Mutating a minibinder against 5-carboxymethyl-2-hydroxymuconate isomerase

The target, 5-carboxymethyl-2-hydroxymuconate isomerase from a Gammaproteobacteria bacterium: MTLLSSNRHEGVLALTAAADAEQIVDALSALPAGILPLREACTQGGFVDESARQISVIDVKRSRDHVAARIGVFFAEVVGGCNCHDDPASSPVYARFDLKFARHSTEVEIHLLPD

The starting design, a 92-residue minibinder: NREVERGIRGFERIIRRLRGDPAYRRVLARPNNQLRTEHIRMIARYARRLIAAIGRGRGRPRGERELARTFRRFQFAVRDFLIILRRQVAAQ

This is the structural model for those sequences.
Amino acid sequence: MTLLSSNRHEGVLALTAAADAEQIVDALSALPAGILPLREACTQGGFVDESARQISVIDVKRSRDHVAARIGVFFAEVVGGCNCHDDPASSPVYARFDLKFARHSTEVEIHLLPD
Amino acid sequence: NREVERGIRGFERIIRRLRGDPAYRRVLARPNNQLRTEHIRMIARYARRLIAAIGRGRGRPRGERELARTFRRFQFAVRDFLIILRRQVAAQ
Repeated sequence: MTLLSSNRHEGVLALTAAADAEQIVDALSALPAGILPLREACTQGGFVDESARQISVIDVKRSRDHVAARIGVFFAEVVGGCNCHDDPASSPVYARFDLKFARHSTEVEIHLLPD
Repeated sequence: NREVERGIRGFERIIRRLRGDPAYRRVLARPNNQLRTEHIRMIARYARRLIAAIGRGRGRPRGERELARTFRRFQFAVRDFLIILRRQVAAQ
């Protein structure tokens, strides 16, 4: 389990204030590279490339105190390219995460779903 | 890999059927609906790379495990696309 904190990036506050799936997508998409724990989904020991990252909200469930959301993230894992004989290889990654947060909180629980 | 190829053809059939349904076609055609349009484009890009990866990993256990994991992720991407799309059609 990983925590997204507004101390790391203020965009977490836009996420916890989001009222619907579209606002959740917008808030997540505005987060800079490195904030989402995408490396956890890499399987080849490569680097995360978020330059063409795309985020979807699969489901949102609201209770009185909390929001739970399931999201899908497309990004790329880049391996190789550190010597003159190998070209970098970019592999597509689709990863699913569950988010949980209280409305207007400074923190969001996020964890990678298994394959 | 025959299972991977069948999965990709299954996705292509799903898209053809959706484009023939006026309710889904209207939703898919919206230029501002990036959630649905961009998701389908990313799945298609993923499928092309999956096909390319089949030959590179053939016959090697690690390559075959990675191909299988990649295919499961493709299947989840397709399933999630349909969930999102059905929700948006229902909200029209």

The site was mostly strand, with the target's F74, P92, Y94 and I58 offering nonpolar surface and its Q54, S56, T43, R96 and D115 offering polar groups. The binder's third helix lay along Q54, F74 and P92, and its fourth reached from T43 and D115 across Y94 to I58. All structures and outcomes here were computed, with no experiment behind them.

Each round mutated the incumbent, the best design up to then, and was compared with it. Mutations always refer to the binder.

1. M42->S + F76->R. The predicted verdict was an improved binder, and it became the incumbent. On helix 3, the small serine kept the target's F74 but let go of Q54, while nearby binder H39 settled against target S56 and Y94. On helix 4, arginine lay against target Y94 and R96 as phenylalanine had, but lost D115. It also put two positive charges close together, so the gain may have come despite that pairing.

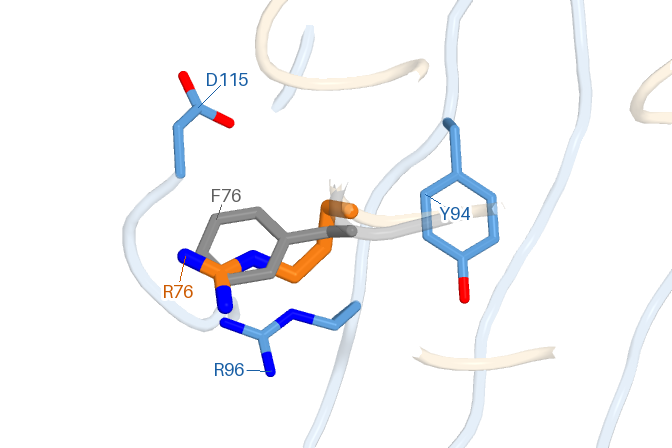
F76->R beside target Y94, R96 and D115, with the old side chain in gray, the new one in orange and target residues in blue. The close-ups each come from a single predicted structure, whose polar contacts are dashed; the discussion ignores those that don't recur across predictions.

2. In the computation, E38->A + R76->N + R87->W was predicted to leave binding about the same, and the incumbent stayed. Alanine still met the target's Q54, and asparagine still met Y94 and R96, without the charge repulsion. Tryptophan gave up arginine's hydrogen bonds to the backbone of target V57 and I58, apparently at little net cost.

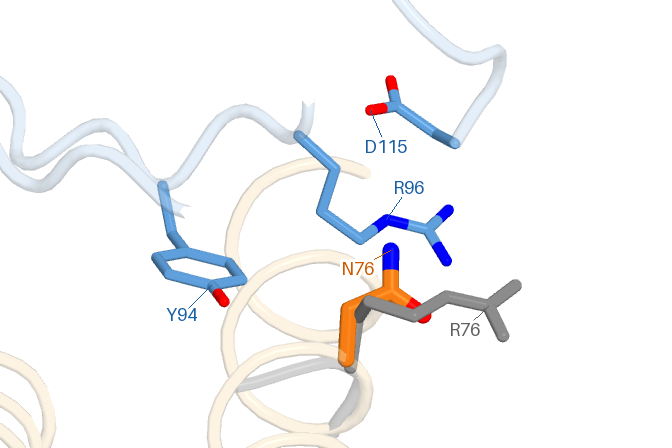
R76->N with target Y94, R96 and D115.

3. When H39->P + R73->P + R87->Q was applied, binding was expected to weaken sharply. Binder H39 had hydrogen-bonded to target S56, while R73 had bonded to the A41 backbone and formed a salt bridge with D115. The prolines did none of this, the glutamine only grazed the target, and the pose shifted. Proline lacks the backbone NH that a helix uses, so both helices may also have suffered.

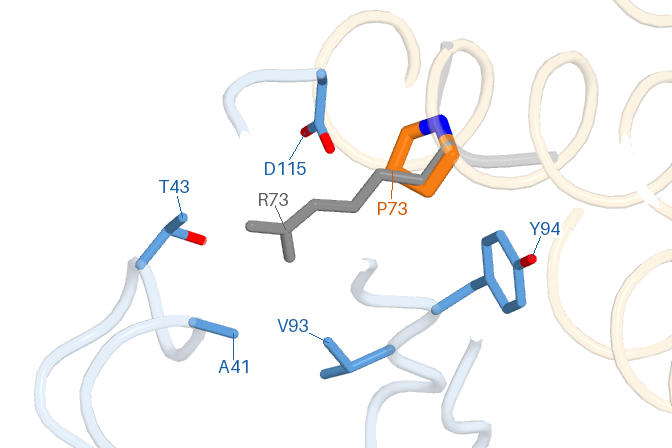
R73->P among target A41, T43, V93, Y94 and D115.

4. Y46->H + R76->N + A77->D. The predicted verdict was a badly impaired binder. Histidine lost tyrosine's contact with target F74, and aspartate put a charge where alanine had fitted against the rings of F74 and Y94. Asparagine 76 had been tolerated in round 2, so suspicion fell on the other two, especially the cost of stripping water from a carboxylate.

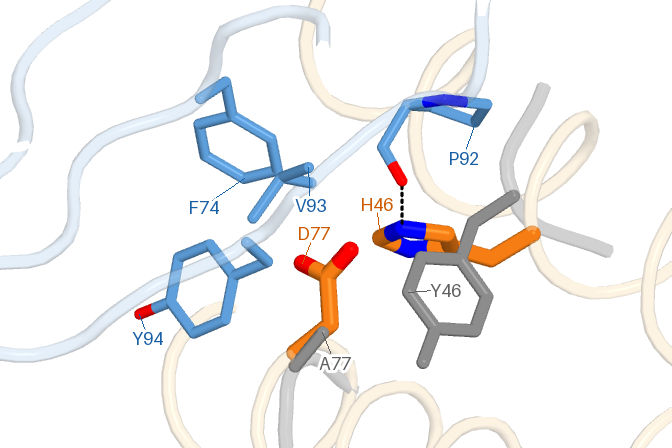
Y46->H + A77->D by target F74, P92, V93 and Y94, with the old binder superimposed on the new pose.

5. Y46->F + R73->I + A77->I was predicted to weaken binding greatly. Phenylalanine kept only P92 of the target patch that tyrosine had covered, and isoleucine 73 could not bond to target A41 or D115. Isoleucine 77 still touched the target's F74 and Y94, but its branched bulk may have wedged the surfaces apart.

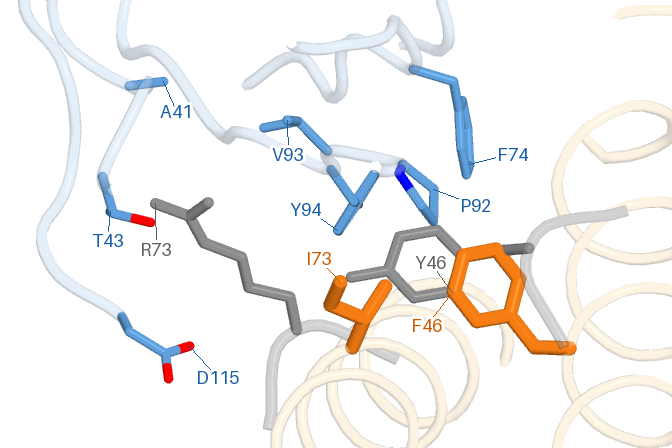
Y46->F + R73->I with target A41, T43, F74, P92, Y94 and D115.

6. With S42->I + R76->Y, binding was expected to weaken. These larger or more hydrophobic residues regained the target's Q54 and D115, respectively, but binder H39 stopped nestling against target S56 and Y94. That roughly reversed round 1 and suggested that bulk at these positions came at a neighbour's expense.

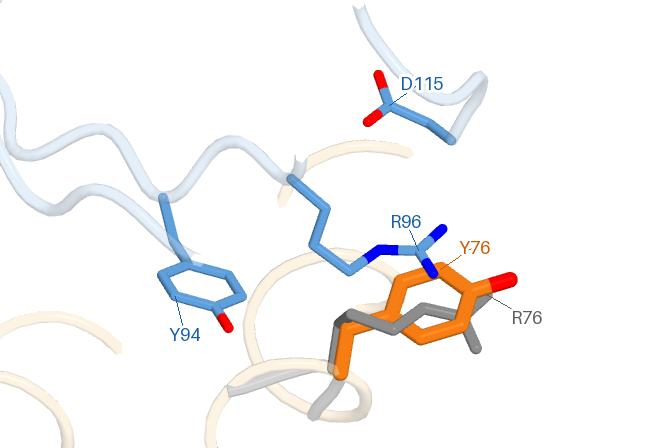
R76->Y next to target Y94, R96 and D115.

7. R73->M + D80->W + R87->K. The predicted verdict was a severely impaired binder, with no reliable placement on the target, so there were no new contacts to read. Methionine could not replace the salt bridge to target D115, and tryptophan was a very large substitute for an aspartate that had touched target I58 and hydrogen-bonded to Y94. Either might have been enough.

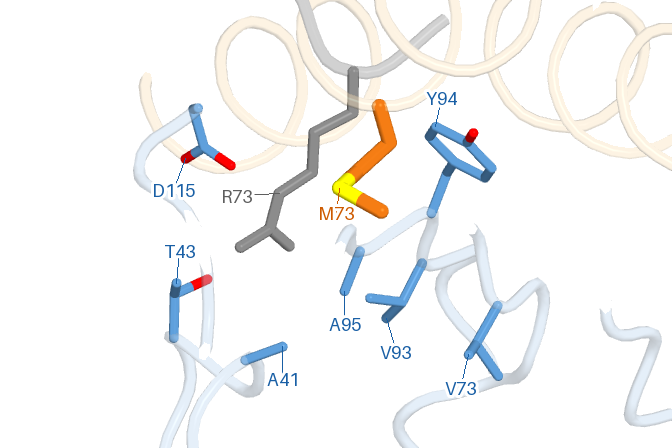
R73->M overlaid on the earlier design's pose, near target A41, T43, Y94 and D115.

8. Y46->M + R49->F + E66->R was predicted to strengthen binding, and all three were carried into a new incumbent. Flexible methionine kept the target's F74, P92 and Y94. Phenylalanine spread from target P92 onto S91 and P88, a plausible fit because aromatic rings stack well on proline. On helix 4, arginine 66 traded a hydrogen bond with target T43 for one with Q44 and a salt bridge to the target's D87, though neither bond persisted in later models.

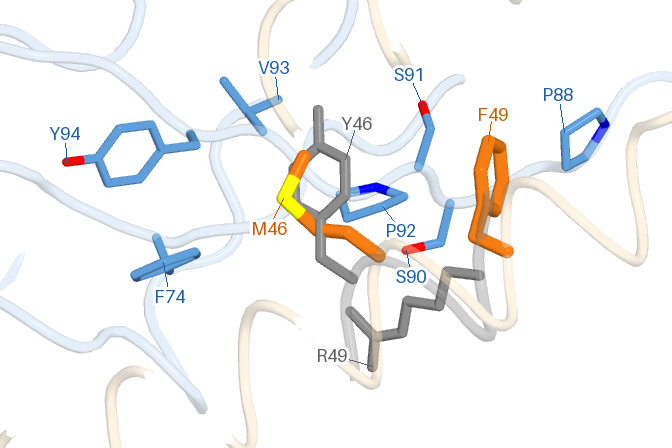
Y46->M + R49->F over target F74, P88, S91, P92 and Y94.

9. Once A29->S + L35->N + H39->Q was applied, binding was expected to strengthen, and this variant took over as incumbent. Position 29, on helix 2, made no lasting contact before or after. Leucine 35 had made none either, but asparagine hydrogen-bonded to the backbone of target I55 and, through its own backbone, to Q54. Glutamine 39 kept the bond to target S56 while moving from F74 and Y94 to Q54. Amides both donate and accept hydrogen bonds, which probably suited this polar stretch of strand.

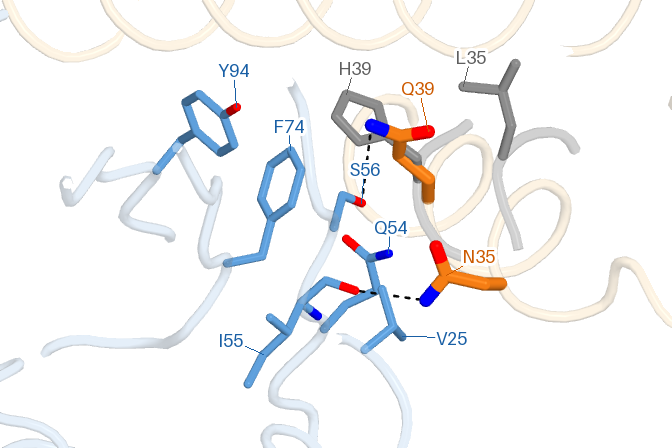
H39->Q + L35->N along target Q54, I55, S56, F74 and Y94.

10. R36->Y + F49->I + R76->G. The predicted verdict was an impaired binder. Position 36 went from brushing target S56 to no steady contact, isoleucine held target P92 but not S91, and glycine left Y94 and R96 largely uncovered. Binder Q39 also lost its bond to S56. Thinner packing and glycine's poor fit in helices were both plausible causes.

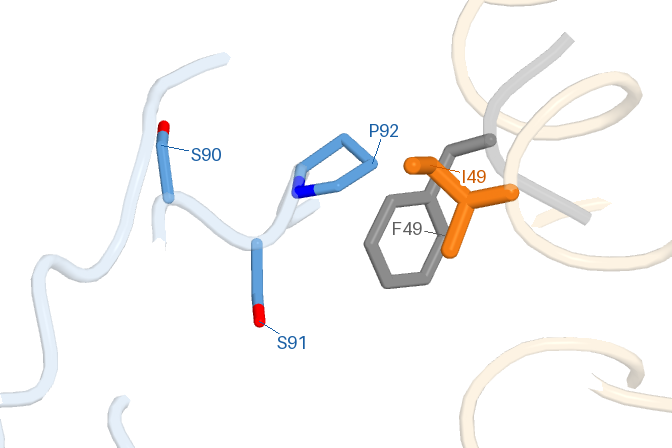
F49->I facing target S90, S91 and P92.

11. Q39->L + I84->E was predicted to weaken binding drastically. Leucine could not hydrogen-bond to the target's S56, and glutamate brought a charge to the place where isoleucine had rested on target V57 and I58. Neither stayed in contact, the pose shifted, and binder N35 lost its bonds too. Each substitution seemed to offer the opposite of the local chemistry.

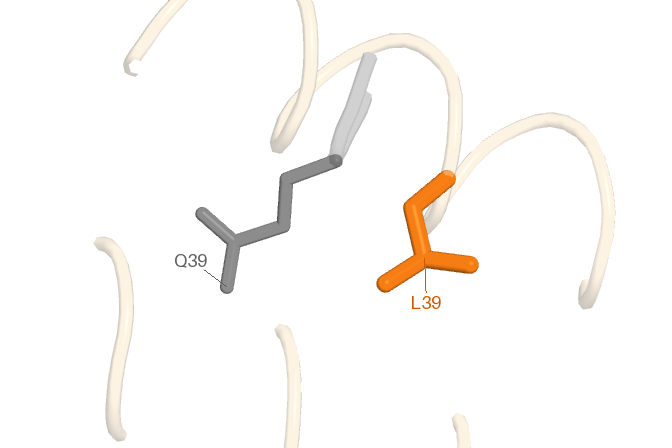
Q39->L with the old binder superimposed on the new pose and no target residue near enough to draw.

12. Under R66->E + R76->E + I84->F, binding was expected to fall steeply. Glutamate 66 recovered the hydrogen bond to target T43, and glutamate 76 turned the repulsion from target R96 into a salt bridge. But phenylalanine 84 lost target I58 and only skimmed V57, and binder D80 packed less against Y94. The new salt bridge evidently did not make up for what was lost.

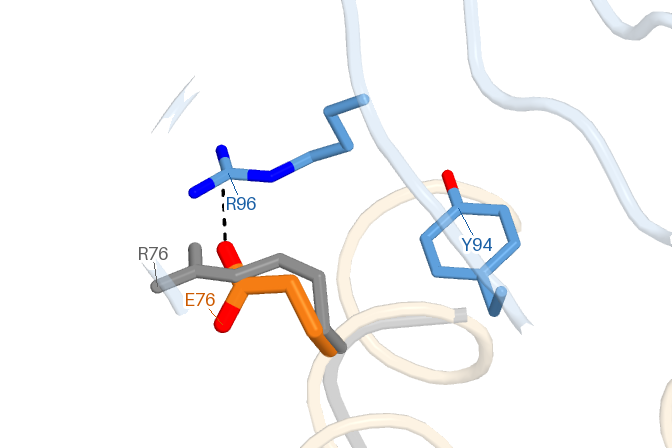
R76->E with target Y94 and R96.

13. N35->H + R66->L + R73->Q. The predicted verdict was a roughly equivalent binder, so the incumbent stood. In a shifted pose, histidine bonded to target Q54 and leucine kept Q44. Glutamine 73 lost the salt bridge but hydrogen-bonded to target D115 and the Y94 backbone, suggesting that a neutral polar side chain could serve there.

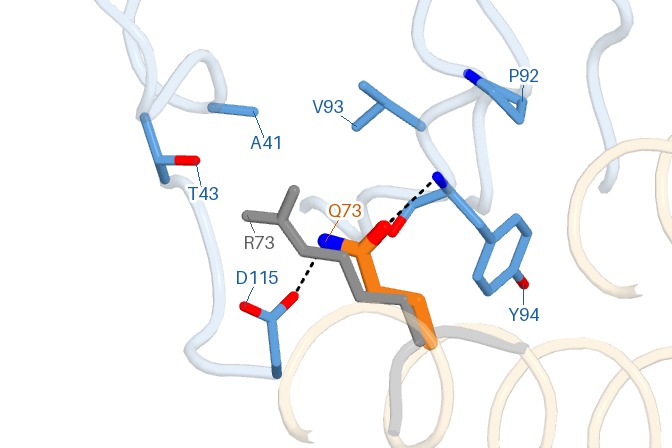
R73->Q amid target A41, T43, Y94 and D115.

14. E38->V + F49->T + R73->K was predicted to weaken binding. Valine sat more closely on target Q54, and lysine preserved arginine's links to target A41 and D115 while adding others. Threonine, however, scarcely reached the target's S91 and P92, and binder N35 lost its hydrogen bonds. Those losses seemed likelier causes than the lysine.

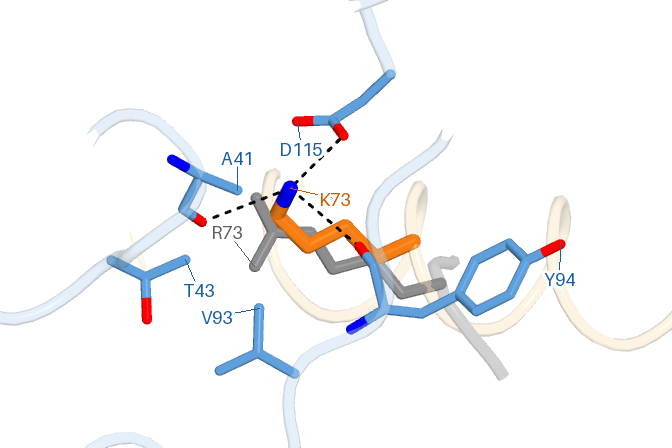
R73->K with target A41, T43, V93, Y94 and D115.

15. When Q39->E + S42->G + D80->E was applied, binding was expected to weaken severely. The binder took a different pose, in which none of the three stayed on the target, giving up their contacts with target S56, F74, I58 and Y94. Glutamate cannot donate hydrogen bonds as glutamine does, glycine loosens helices, and the longer acid at 80 may have overshot Y94, but these effects could not be separated.

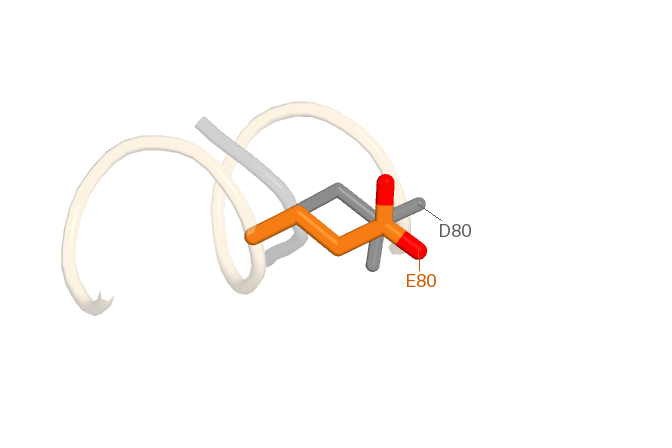
D80->E with the old binder superimposed on the new pose and no target residue within drawing range.

16. E38->R + M46->Y. The predicted verdict was a comparable binder, and it was not kept. Position 38 lost an already faint contact with target Q54. In a shifted pose, tyrosine left the target's F74, V93 and Y94 and lay on P88, S91 and P92. Restoring tyrosine with so little effect hinted that methionine had not been the main gain in round 8.

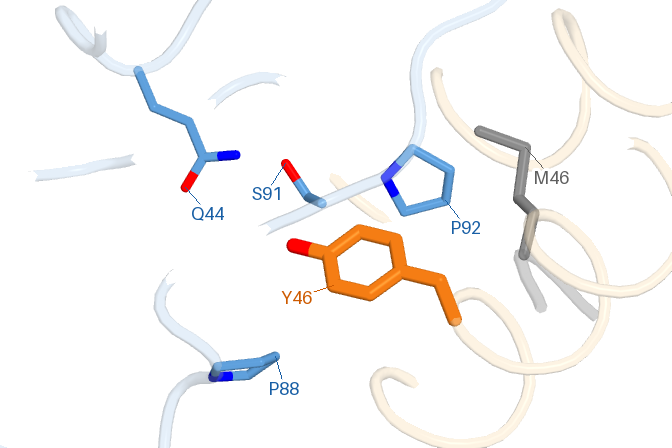
M46->Y by target Q44, P88, S91 and P92, with the old binder superimposed on the new pose.

17. Q39->Y + A77->K + R87->K was predicted to weaken binding greatly, and no dependable pose emerged. Tyrosine replaced the amide that had bonded to target S56, and lysine 87 replaced an arginine that had engaged the target's I58 backbone and D59. Lysine 77 put a long, charged chain where alanine had met target F74 and Y94, so crowding was again a reasonable suspect.

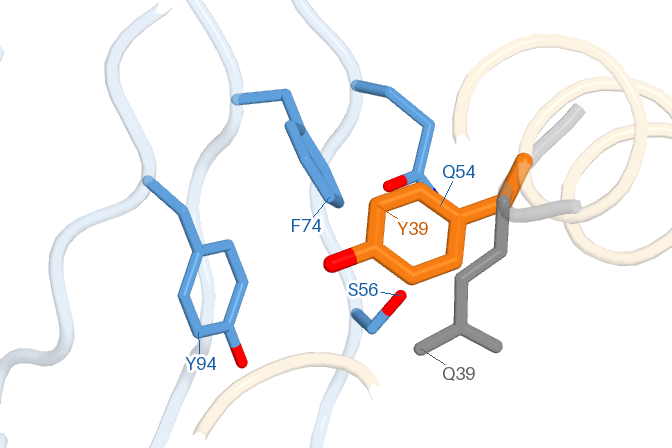
Q39->Y overlaid on the earlier design's pose, near target Q54, S56, F74 and Y94.

18. With R66->K + R76->M, binding was expected to persist much as before, and the incumbent remained. Lysine added hydrogen bonds to target Q44 and S91, while methionine covered target Y94 and R96 without the like charge. The contacts did not explain why this brought no clear gain.

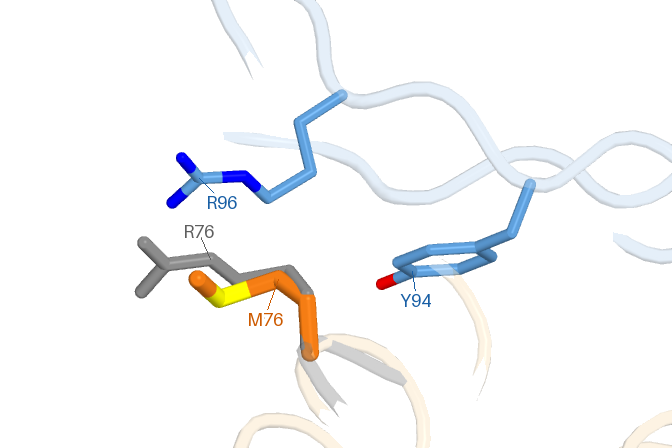
R76->M against target Y94 and R96.

19. M46->S + R76->N. The predicted verdict was an equivalent binder, leaving the incumbent in place. Serine retained only P92 of methionine's target contacts, and asparagine again kept Y94 and R96. Binder Q39 picked up target F74 and the A52 backbone, which perhaps compensated, although binder N35 lost its bonds.

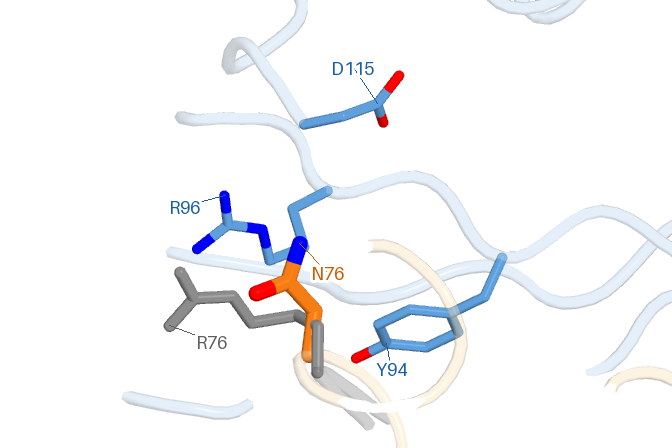
R76->N alongside target Y94, R96 and D115.

The best design overall was the incumbent from round 9: NREVERGIRGFERIIRRLRGDPAYRRVLSRPNNQNRTEQIRSIARMARFLIAAIGRGRGRPRGERRLARTFRRFQRAVRDFLIILRRQVAAQ

It carried A29->S + L35->N + H39->Q + M42->S + Y46->M + R49->F + E66->R + F76->R. It was predicted to bind far better than the starting design, with a confidently modelled interface.

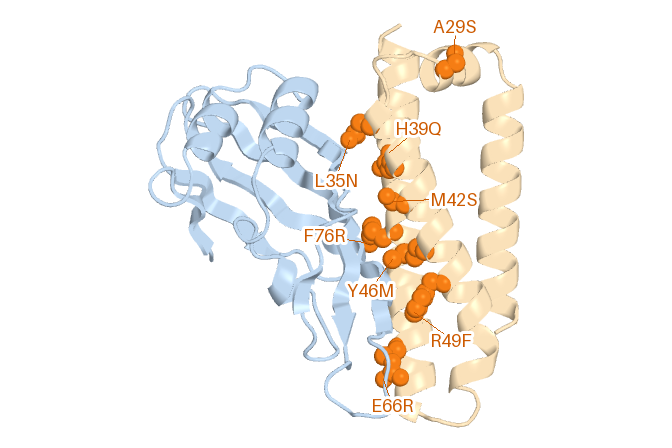
The final complex, with the target in pale blue, the binder in pale orange and side chains that differ from the start as orange spheres.

So what did this target want? Since mutations always came in groups, the assignments are inferences. On binder helix 3, the predictions favored hydrogen-bonding amides at 35 and 39 for the target's Q54 to S56, a small serine at 42 against F74, and an aromatic ring at 49 over S91 and P92. On helix 4, they favored a long hydrogen-bond donor at 73 for target A41 and D115, alanine at 77 against F74 and Y94, aspartate at 80 for Y94, and isoleucine at 84 on V57 and I58.

Binder positions 38, 46, 66, 76 and 87 each accepted quite different side chains in at least one combination. The predictions argued against proline or glycine in the contact helices, nonpolar residues at 39 or 73, bulk or charge at 77, and replacing 80 or 84. Every variant with such a change was predicted to bind less well, even one that gained a salt bridge.